The target is the 14 kDa subunit of replication protein A, the smallest member of the three-subunit complex that binds single-stranded DNA in eukaryotes.

Target sequence: MVDMMELPRSRINVGMLAQFIDKPVCFVGRLEKIHPTGKMFILSDGEGKNGTIELMEPLDEEISGIMEVVGKVTTKATILCTSYVQFKEDNHPFDLGLYNEAVKIIHEFPQFYPLGIVQHD

The binder is an antibody Fv with this starting sequence: VH: QVQLVQSGAEVKKPGASVKVSCKAFGYTFTRYSTHWVRQAPGQGLEWVGWILAGINKTNYAQKFQGRVTMTRDTSISTAYMELSRLRSDDTAVYYCARSEPRMNIWDIWGQGTMVTVSS VL: DIQMTQSPSSVSASVGDRVTIACRASESIEDSLNWYQQRPGKAPQLLIYAASSLHSGVPSRFSGSGSGTDFTLTINSLQPEDFATYYCQQINWDAVTFGGGTKLEIK

Predicted structure:
């Protein structure tokens, strides 16, 4: 079995979830709600659409604001989270709308933006 | 044995506040949500709100927003519900219950705390 | 909020009878419906979860059915200890709603 960290992860928004079922993804959104069990939460993407994030274990820390989630899209078009990072918005608010535009460009021009490993200079 | 033990009965005057405790035994308190429900004499069950102790997150029924505060002390596995500006129609038995995470069912309930509000 | 309408509000029955209690949600809740039994002076106790799953230790004479908006609790062959008040419950992300209750009394 291949480790999720070794597979390419596509950056997506909520509207793309159905196309990425069973695939590893990276999703960025704003926290809207936490389920009473602490095992699920809702993030809204840069288009204001809600995606459901599932955890293997209940939350053990406070969460707020903009979050990046790495995980696998379930057959219910939710994301089973393997890890998450909370963004610091101290002096510079994260522009989720601009991020969403970048995500759309990446998927519109796959010949220039491969979904696999990206090398940077 | 898994159980929830609540504080004793309270008698209060209108306008006062009451704080009810709910101590958890036999399970990892921070991995469950704790719900509060009340039942006026001869009446049905009415949900007040929940607290998820591990992340100190709360959610209150709209009817109680602004009058209820739910807190916890994780070092002694205890949840608290404080209701302010009490009225006579707040007279009820107040229950706590834990929510089982996988199915979101309330499998363990406290014994109830009678709160009487009278002039 | 989702409204839960429970009927009847009370029922009289004899030991050995079959009793059916109904619960209706104002909008679909799929199978997210629990049933509780409350004896006088006691906290409620879970009977059925996920509309039809029996909680551990609950006698098999209790059964639940339904999905969507219409749900039923059935008690086959009533026993003396079954005379109590019964509540349906739904839980969504933000709120919990109980039915009004059904008091089951000895005829």
């Amino acid at each position: 079995m291949v480790d999720m960290m070794e597979l390419p992860r596509s950056r997506i928004n909520v509207g793309m979830l159905a196309q990425f079922i069973d695939k590893p993804v990276c999703f960025v959104g704003r926290l809207e709600k936490i389920h009473p069990t602490g095992k699920m939460f809702i993030l809204s993407d840069g288009e204001g659409k809600n995606g459901t994030i599932e955890l293997m274990e209940p939350l053990d820390e406070e969460i707020s604001g903009i979050m990046e989630v790495v995980g696998k899209v379930t057959t219910k078009a939710t994301i089973l989270c393997t890890s998450y990072v909370q963004f610091k918005e101290d002096n510079h608010p994260f522009d989720l709308g601009l991020y969403n535009e970048a995500v759309k460009i990446i998927h519109e021009f796959p010949q220039f933006y491969p979904l696999g490993i990206v090398q940077h200079d | 044995q898994v159980q929830l033990v609540q504080s004793g009965a309270e008698v209060k005057k209108p306008g006062a506040s009451v704080k009810v405790s709910c101590k958890a035994f036999g399970y990892t308190f921070t991995r469950y949500s704790t719900h509060w429900v009340r039942q006026a004499p001869g009446q049905g069950l009415e949900w007040v709100g929940w607290i998820l102790a591990g992340i100190n997150k709360t959610n209150y029924a709209q009817k109680f927003q602004g009058r209820v505060t739910m807190t916890r002390d994780t070092s002694i596995s205890t949840a608290y519900m404080e209701l302010s500006r009490l009225r006579s129609d707040d007279t009820a038995v107040y229950y706590c219950a834990r929510s089982e995470p996988r199915m979101n069912i309330w499998d363990i309930w406290g014994q109830g705390t009678m709160v009487t509000v009278s002039s | 909020d989702i409204q839960m309408t429970q009927s009847p509000s009370s029922v009289s029955a004899s030991v050995g009878d079959r009793v059916t209690i109904a619960c209706r949600a104002s909008e679909s809740i799929e199978d997210s419906l629990n049933w509780y039994q409350q004896r006088p002076g006691k906290a409620p106790q879970l009977l059925i979860y996920a509309a039809s799953s029996l909680h551990s230790g609950v006698p098999s004479r209790f059964s639940g059915s339904g999905s969507g908006t219409d749900f039923t609790l059935t008690i086959n062959s009533l026993q003396p200890e079954d005379f109590a008040t019964y509540y349906c419950q739904q839980i969504n992300w933000d709120a919990v709603t109980f039915g009004g209750g059904t008091k089951l009394e000895i005829k």

The site takes in the target's His35–Lys39 loop, the strands on either side of it, and a second, largely acidic loop from Glu57 to Ile63. Numbering runs sequentially along each chain and follows no antibody scheme. Binder residues are labelled VH or VL. Nothing here is measured; all structures and binding effects are computational predictions. Each mutant is built from and compared with the template, the best design up to that point.

## Mutant 1: VH Ile55→Phe

Introducing VH Ile55→Phe into the binder decreases its predicted affinity for the target. The mutation replaces a branched aliphatic side chain in CDR-H2 with a larger aromatic one. Neither the starting design nor the mutant settles into a reliable pose, so contacts cannot explain the loss. The starting design remains the template.

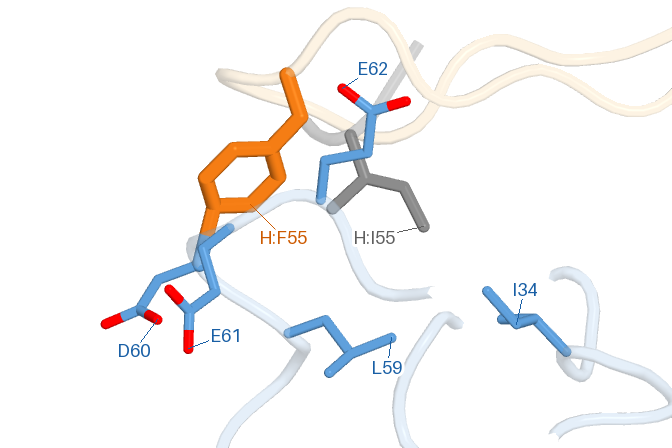
VH Ile55→Phe with target Ile34 and Leu59–Glu62, showing the old side chain in gray, the new one in orange and target residues in blue. Only one of the repeated predictions is pictured each time, with dashes for its possible hydrogen bonds; the text counts only contacts that most of the models share.

## Mutant 2: VH Asn104→Arg

With VH Asn104→Arg in place, predicted binding falls. A small neutral amide in CDR-H3 becomes a long, positively charged side chain. The Fv's placement is uncertain both before and after, which leaves the cause open. VH Asn104 stays.

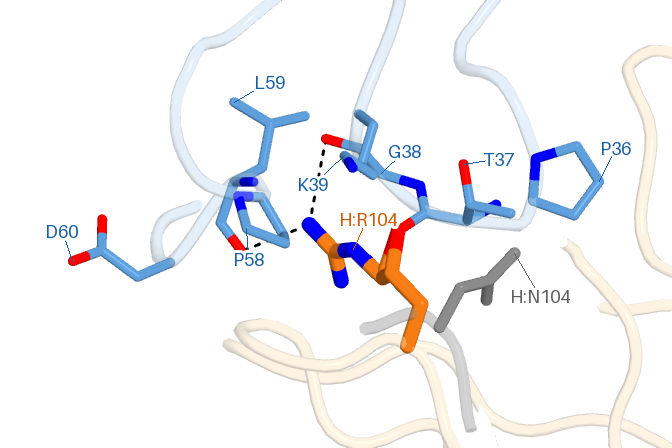
VH Asn104→Arg with target Pro36–Lys39 and Pro58–Asp60, the old binder superimposed on the new pose.

## Mutant 3: VH Ser99→Leu

In silico, VH Ser99→Leu should raise affinity for the target by a wide margin. The Fv now adopts a well-defined pose, in which this CDR-H3 leucine rests against target Pro36 and Thr37. Serine is short and polar, whereas leucine offers a nonpolar surface suited to a proline ring and a threonine methyl group. That fit plausibly anchors the Fv on the loop. This mutant becomes the template.

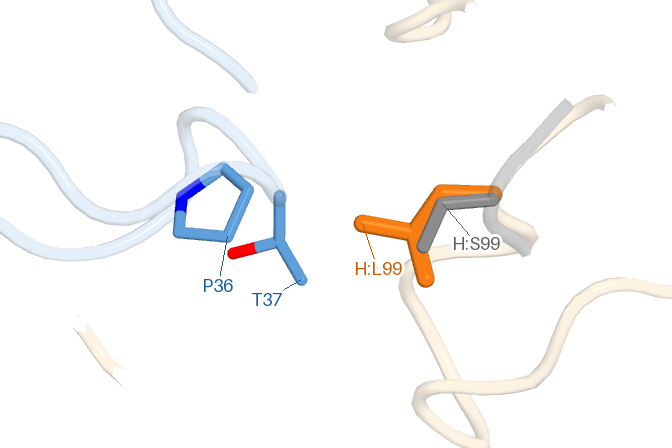
VH Ser99→Leu with target Pro36 and Thr37.

## Mutant 4: VH Trp50→Tyr

Built from the new template, the VH Trp50→Tyr variant is predicted to be the weaker binder. Both aromatic side chains lie against target Pro36 from CDR-H2, so the contact itself survives. Proline rings stack well on aromatic faces, and the broad indole probably covers this one better than tyrosine's single ring can. VH Trp50 is retained.

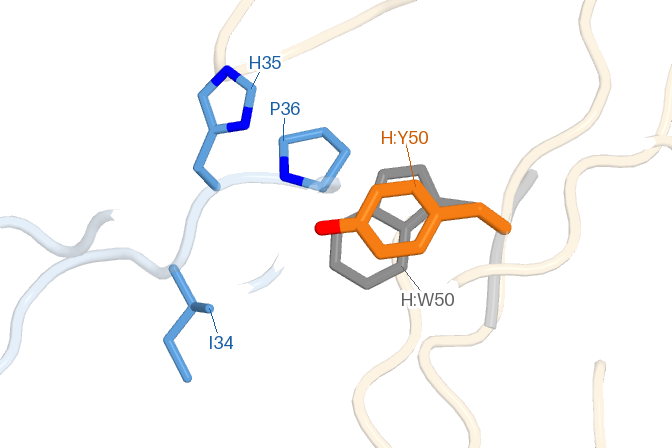
VH Trp50→Tyr with target Ile34, His35 and Pro36.

## Mutant 5: VH Trp50→Phe, VL Asp94→Glu

The short version for VH Trp50→Phe with VL Asp94→Glu: much worse binding is expected. VH Phe50 still meets target Pro36, and VL Glu94 in CDR-L3 keeps the aspartate's salt bridge to target Lys33. With the same partners on both sides, the contacts do not account for the drop. A smaller ring at VH 50 may again be costly, but the longer acid could also contribute. Neither mutation is kept.

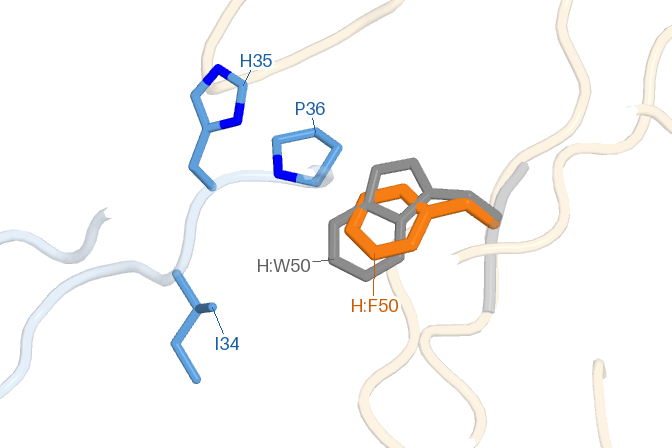
VH Trp50→Phe with target Ile34, His35 and Pro36.

## Mutant 6: VH 55 and 99, VL 92

Modelled engagement of the target by the variant carrying VH Ile55→Thr, VH Leu99→Val and VL Asn92→Pro wanes sharply. In the template, VH Ile55 sits against target Ile34, Leu59, Glu61 and Glu62, VH Leu99 covers target Pro36 and Thr37, and VL Asn92 only grazes target His35 and Pro36. The mutant has no dependable pose.

Both VH mutations remove nonpolar surface from packing positions, and proline restricts the CDR-L3 backbone. Any of these could be responsible. The template is unchanged.

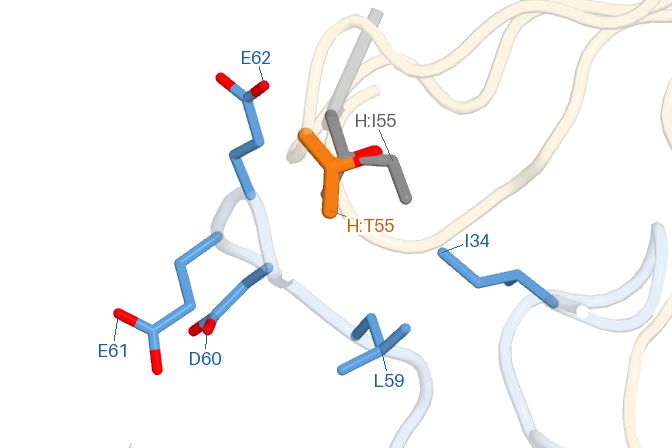
VH Ile55→Thr with target Ile34 and Leu59–Glu62.

## Mutant 7: VL 91, 93 and 94

Introducing VL Ile91→Tyr, Trp93→Ala and Asp94→Trp greatly decreases predicted affinity. In the template, VL Ile91 just brushes target Pro36, while VL Trp93 spreads across target Lys33, Ile34, His35, Met40, Phe41, Ile42 and Thr52. VL Asp94 pairs with target Lys33.

The mutant can no longer be placed with confidence. Alanine cannot cover such a broad patch and tryptophan cannot form a salt bridge, so both are likely liabilities, although neither is tested alone. All three mutations are dropped.

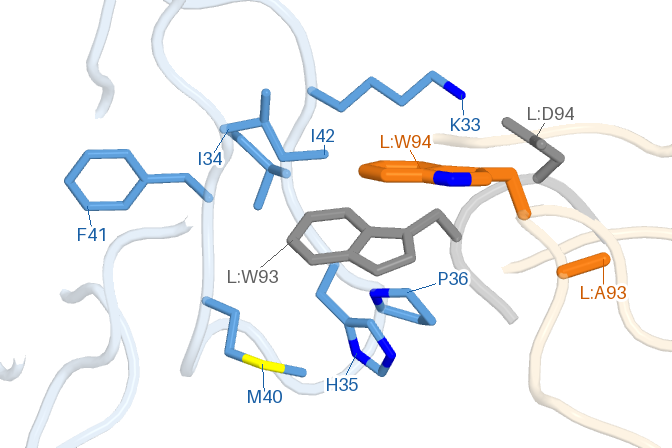
VL Trp93→Ala and Asp94→Trp with target Lys33–Pro36 and Met40–Ile42, the mutant superimposed on the template's pose.

## Mutant 8: VH 57, 101 and 104

With VH Lys57→Phe, Pro101→Lys and Asn104→Ser in place, computed binding falls steeply. Beforehand, VH Lys57 leans on target Ile34, VH Pro101 fits against target Thr37 and Lys39, and VH Asn104 lightly touches target His35 and Thr37. Afterwards the pose is uncertain. A lysine at VH 101 might repel target Lys39, and losing the proline might loosen CDR-H3, but the three effects cannot be separated. The template stands.

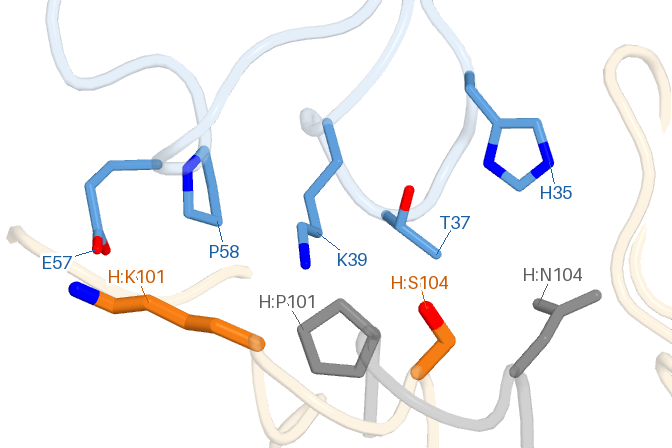
VH Pro101→Lys and Asn104→Ser with target His35, Thr37, Lys39, Glu57 and Pro58.

## Mutant 9: VH 57 and 102, VL 92

In silico, VH Lys57→Arg, VH Arg102→Asp and VL Asn92→Leu together should raise affinity. VH Arg57 keeps the contact with target Ile34 and adds a hydrogen bond to the backbone of target Ile63. VH Arg102 has no steady partner in the template, whereas the aspartate forms a salt bridge with target Lys39. At VL 92, a glancing contact gives way to a backbone hydrogen bond with target His35.

Elsewhere, VH Ser33 and VH His35 close in on target Pro36, and VL Asp94 gains packing against target Lys33. VH Ile55 and VL Trp93 both lose their packing with target Ile34. The new polar interactions are a reasonable explanation for the gain, though no single mutation can take the credit. All three enter the template.

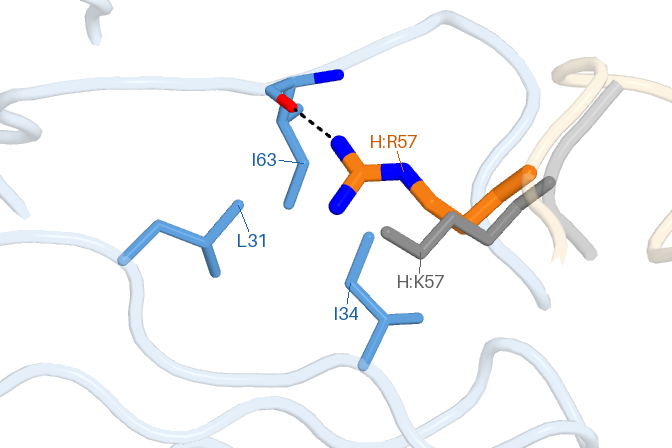
VH Lys57→Arg with target Leu31, Ile34 and Ile63.

## Mutant 10: VH Ile55→Asn

The VH Ile55→Asn variant, built from this template, is predicted to be by far the weaker binder. Isoleucine lies along target Leu59, Asp60 and Glu61, while asparagine only skims target Leu59, Glu61 and Glu62. The two side chains are of broadly similar size but differ in polarity. Acidic as this loop is, it seems to offer VH 55 a nonpolar surface, perhaps formed by its leucine and the carbon atoms of its neighbours. VH Ile55 stays.

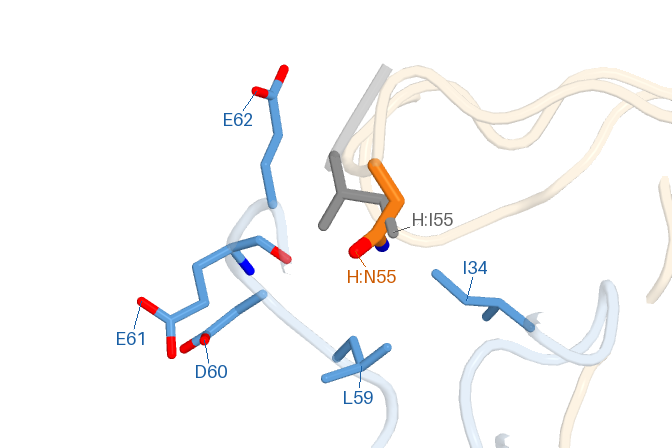
VH Ile55→Asn with target Ile34 and Leu59–Glu62.

## Mutant 11: VH 52 and 55

The short version for VH Leu52→Gly with VH Ile55→Leu: much worse predicted binding. VH Leu52 makes light contact with target Pro36 and Gly38, and glycine holds no steady contact. VH Leu55 still meets target Asp60 and Glu61 but no longer Leu59. A salt bridge between VH Arg31 and target Glu57 also disappears, and VL Asp94 shifts its packing from target Lys33 to Pro36.

Glycine may make CDR-H2 more flexible, and leucine's branching may fit less well than isoleucine's. Their shares are unknown, and neither is carried forward.

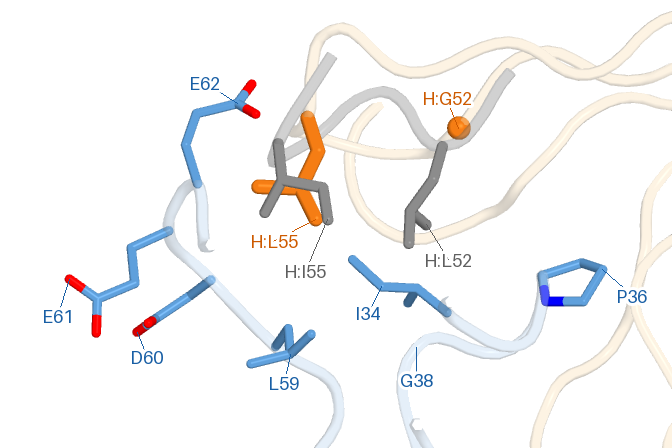
VH Ile55→Leu and Leu52→Gly with target Ile34, Pro36, Gly38 and Leu59–Glu62.

## Mutant 12: VH 57, 101 and 104

Predicted engagement of the target by the VH Arg57→Leu, Pro101→Tyr and Asn104→Gln variant wanes greatly. VH Leu57 still touches target Ile34 but loses arginine's hydrogen bond to the target Ile63 backbone. VH Tyr101 reaches target Lys39 in addition to Thr37, the proline's partner. VH Gln104 gives up asparagine's packing against target Thr37 and scarcely reaches target His35. The tyrosine's wider contact apparently does not offset the lost interactions, and removing the proline may carry its own cost. The template is retained.

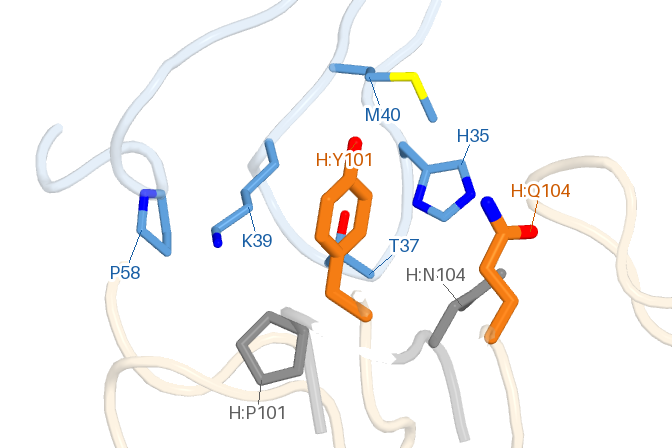
VH Pro101→Tyr and Asn104→Gln with target His35, Thr37, Lys39, Met40 and Pro58.

## Mutant 13: VL 92 and 93

Introducing VL Leu92→Asn and Trp93→Phe increases predicted affinity. VL 92 returns to its starting residue, trading the backbone hydrogen bond with target His35 for faint contact with target His35 and Pro36. Like the tryptophan, VL Phe93 covers target Lys33, His35, Met40, Phe41 and Ile42, but it picks up target Ile34 and lets go of Thr52.

Farther off, VL Glu30 gains a salt bridge with target Lys76. Packing is lost between VH Ser33 and target Pro36, and between VL Asp94 and target Lys33. The smaller ring may seat VL more comfortably against the strands, though the effect belongs to the pair. This mutant becomes the template.

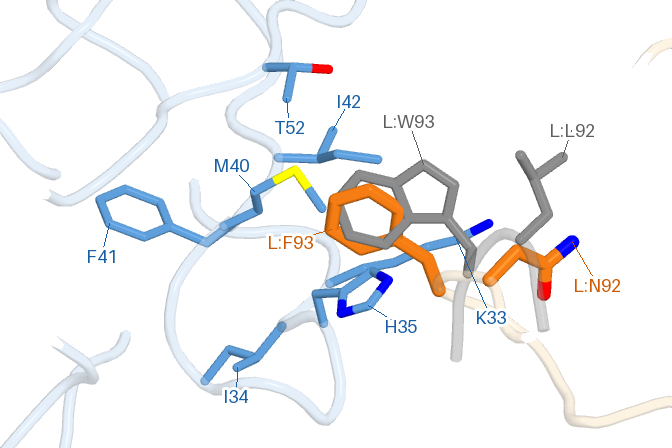
VL Trp93→Phe and Leu92→Asn with target Lys33–His35, Met40–Ile42 and Thr52.

## Mutant 14: VH 57 and 101, VL 93

With VH Arg57→Lys, VH Pro101→Ala and VL Phe93→Met in place, modelled binding falls sharply. VH Lys57 keeps target Ile34 but lacks the hydrogen bond to target Ile63. Of the proline's target partners, Thr37, Lys39 and Pro58, VH Ala101 retains only Thr37. VL Met93 loses target Ile34 and Phe41, and the unmutated VH Asn104 no longer rests on target Thr37. The interface thins at every mutated position, so the cost may well be shared. None of these mutations is kept.

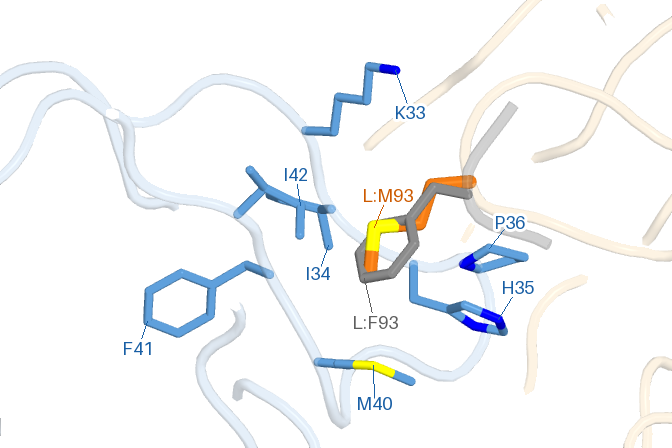
VL Phe93→Met with target Lys33–Pro36 and Met40–Ile42.

## The final design

The best design is mutant 13: VH: QVQLVQSGAEVKKPGASVKVSCKAFGYTFTRYSTHWVRQAPGQGLEWVGWILAGINRTNYAQKFQGRVTMTRDTSISTAYMELSRLRSDDTAVYYCARLEPDMNIWDIWGQGTMVTVSS VL: DIQMTQSPSSVSASVGDRVTIACRASESIEDSLNWYQQRPGKAPQLLIYAASSLHSGVPSRFSGSGSGTDFTLTINSLQPEDFATYYCQQINFDAVTFGGGTKLEIK

It differs from the start by VH Lys57→Arg, VH Ser99→Leu, VH Arg102→Asp and VL Trp93→Phe. It is predicted to bind far better than the starting design, and its interface is modelled with confidence.

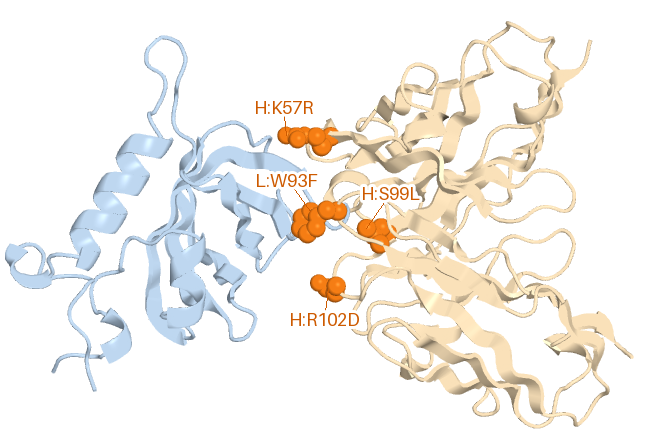
The whole final complex, with the target in pale blue, the binder in pale orange and side chains that differ from the start as orange spheres.

## What the target wants

The predictions favor a close, largely nonpolar fit around target Pro36 and Thr37. Single mutations support leucine over serine at VH 99 and tryptophan over tyrosine at VH 50. VH His35, Leu52, Pro101 and Asn104 line the same target loop, and VH Ser33 hydrogen-bonds to the backbone of target Pro36.

On either side, the models prefer hydrophobic cover, with isoleucine at VH 55 along target Leu59–Glu62 and an aromatic ring at VL 93 over the strands. Around this core, VH Arg57 bonds to the target Ile63 backbone, and three acids meet three target lysines: VH Asp102 with Lys39, VL Asp94 with Lys33 and VL Glu30 with Lys76. Support for these polar contacts and for VL Phe93 comes from combined mutations, so it is less direct.

The predictions argue against small or polar replacements at VH 55 and VH 99, and against a smaller ring at VH 50. More tentatively, they disfavor replacing VH Pro101, cutting VH Leu52 back to glycine, or removing the ring at VL 93. Even conservative swaps deserve caution, since a side chain can keep its target partner and still lower predicted affinity.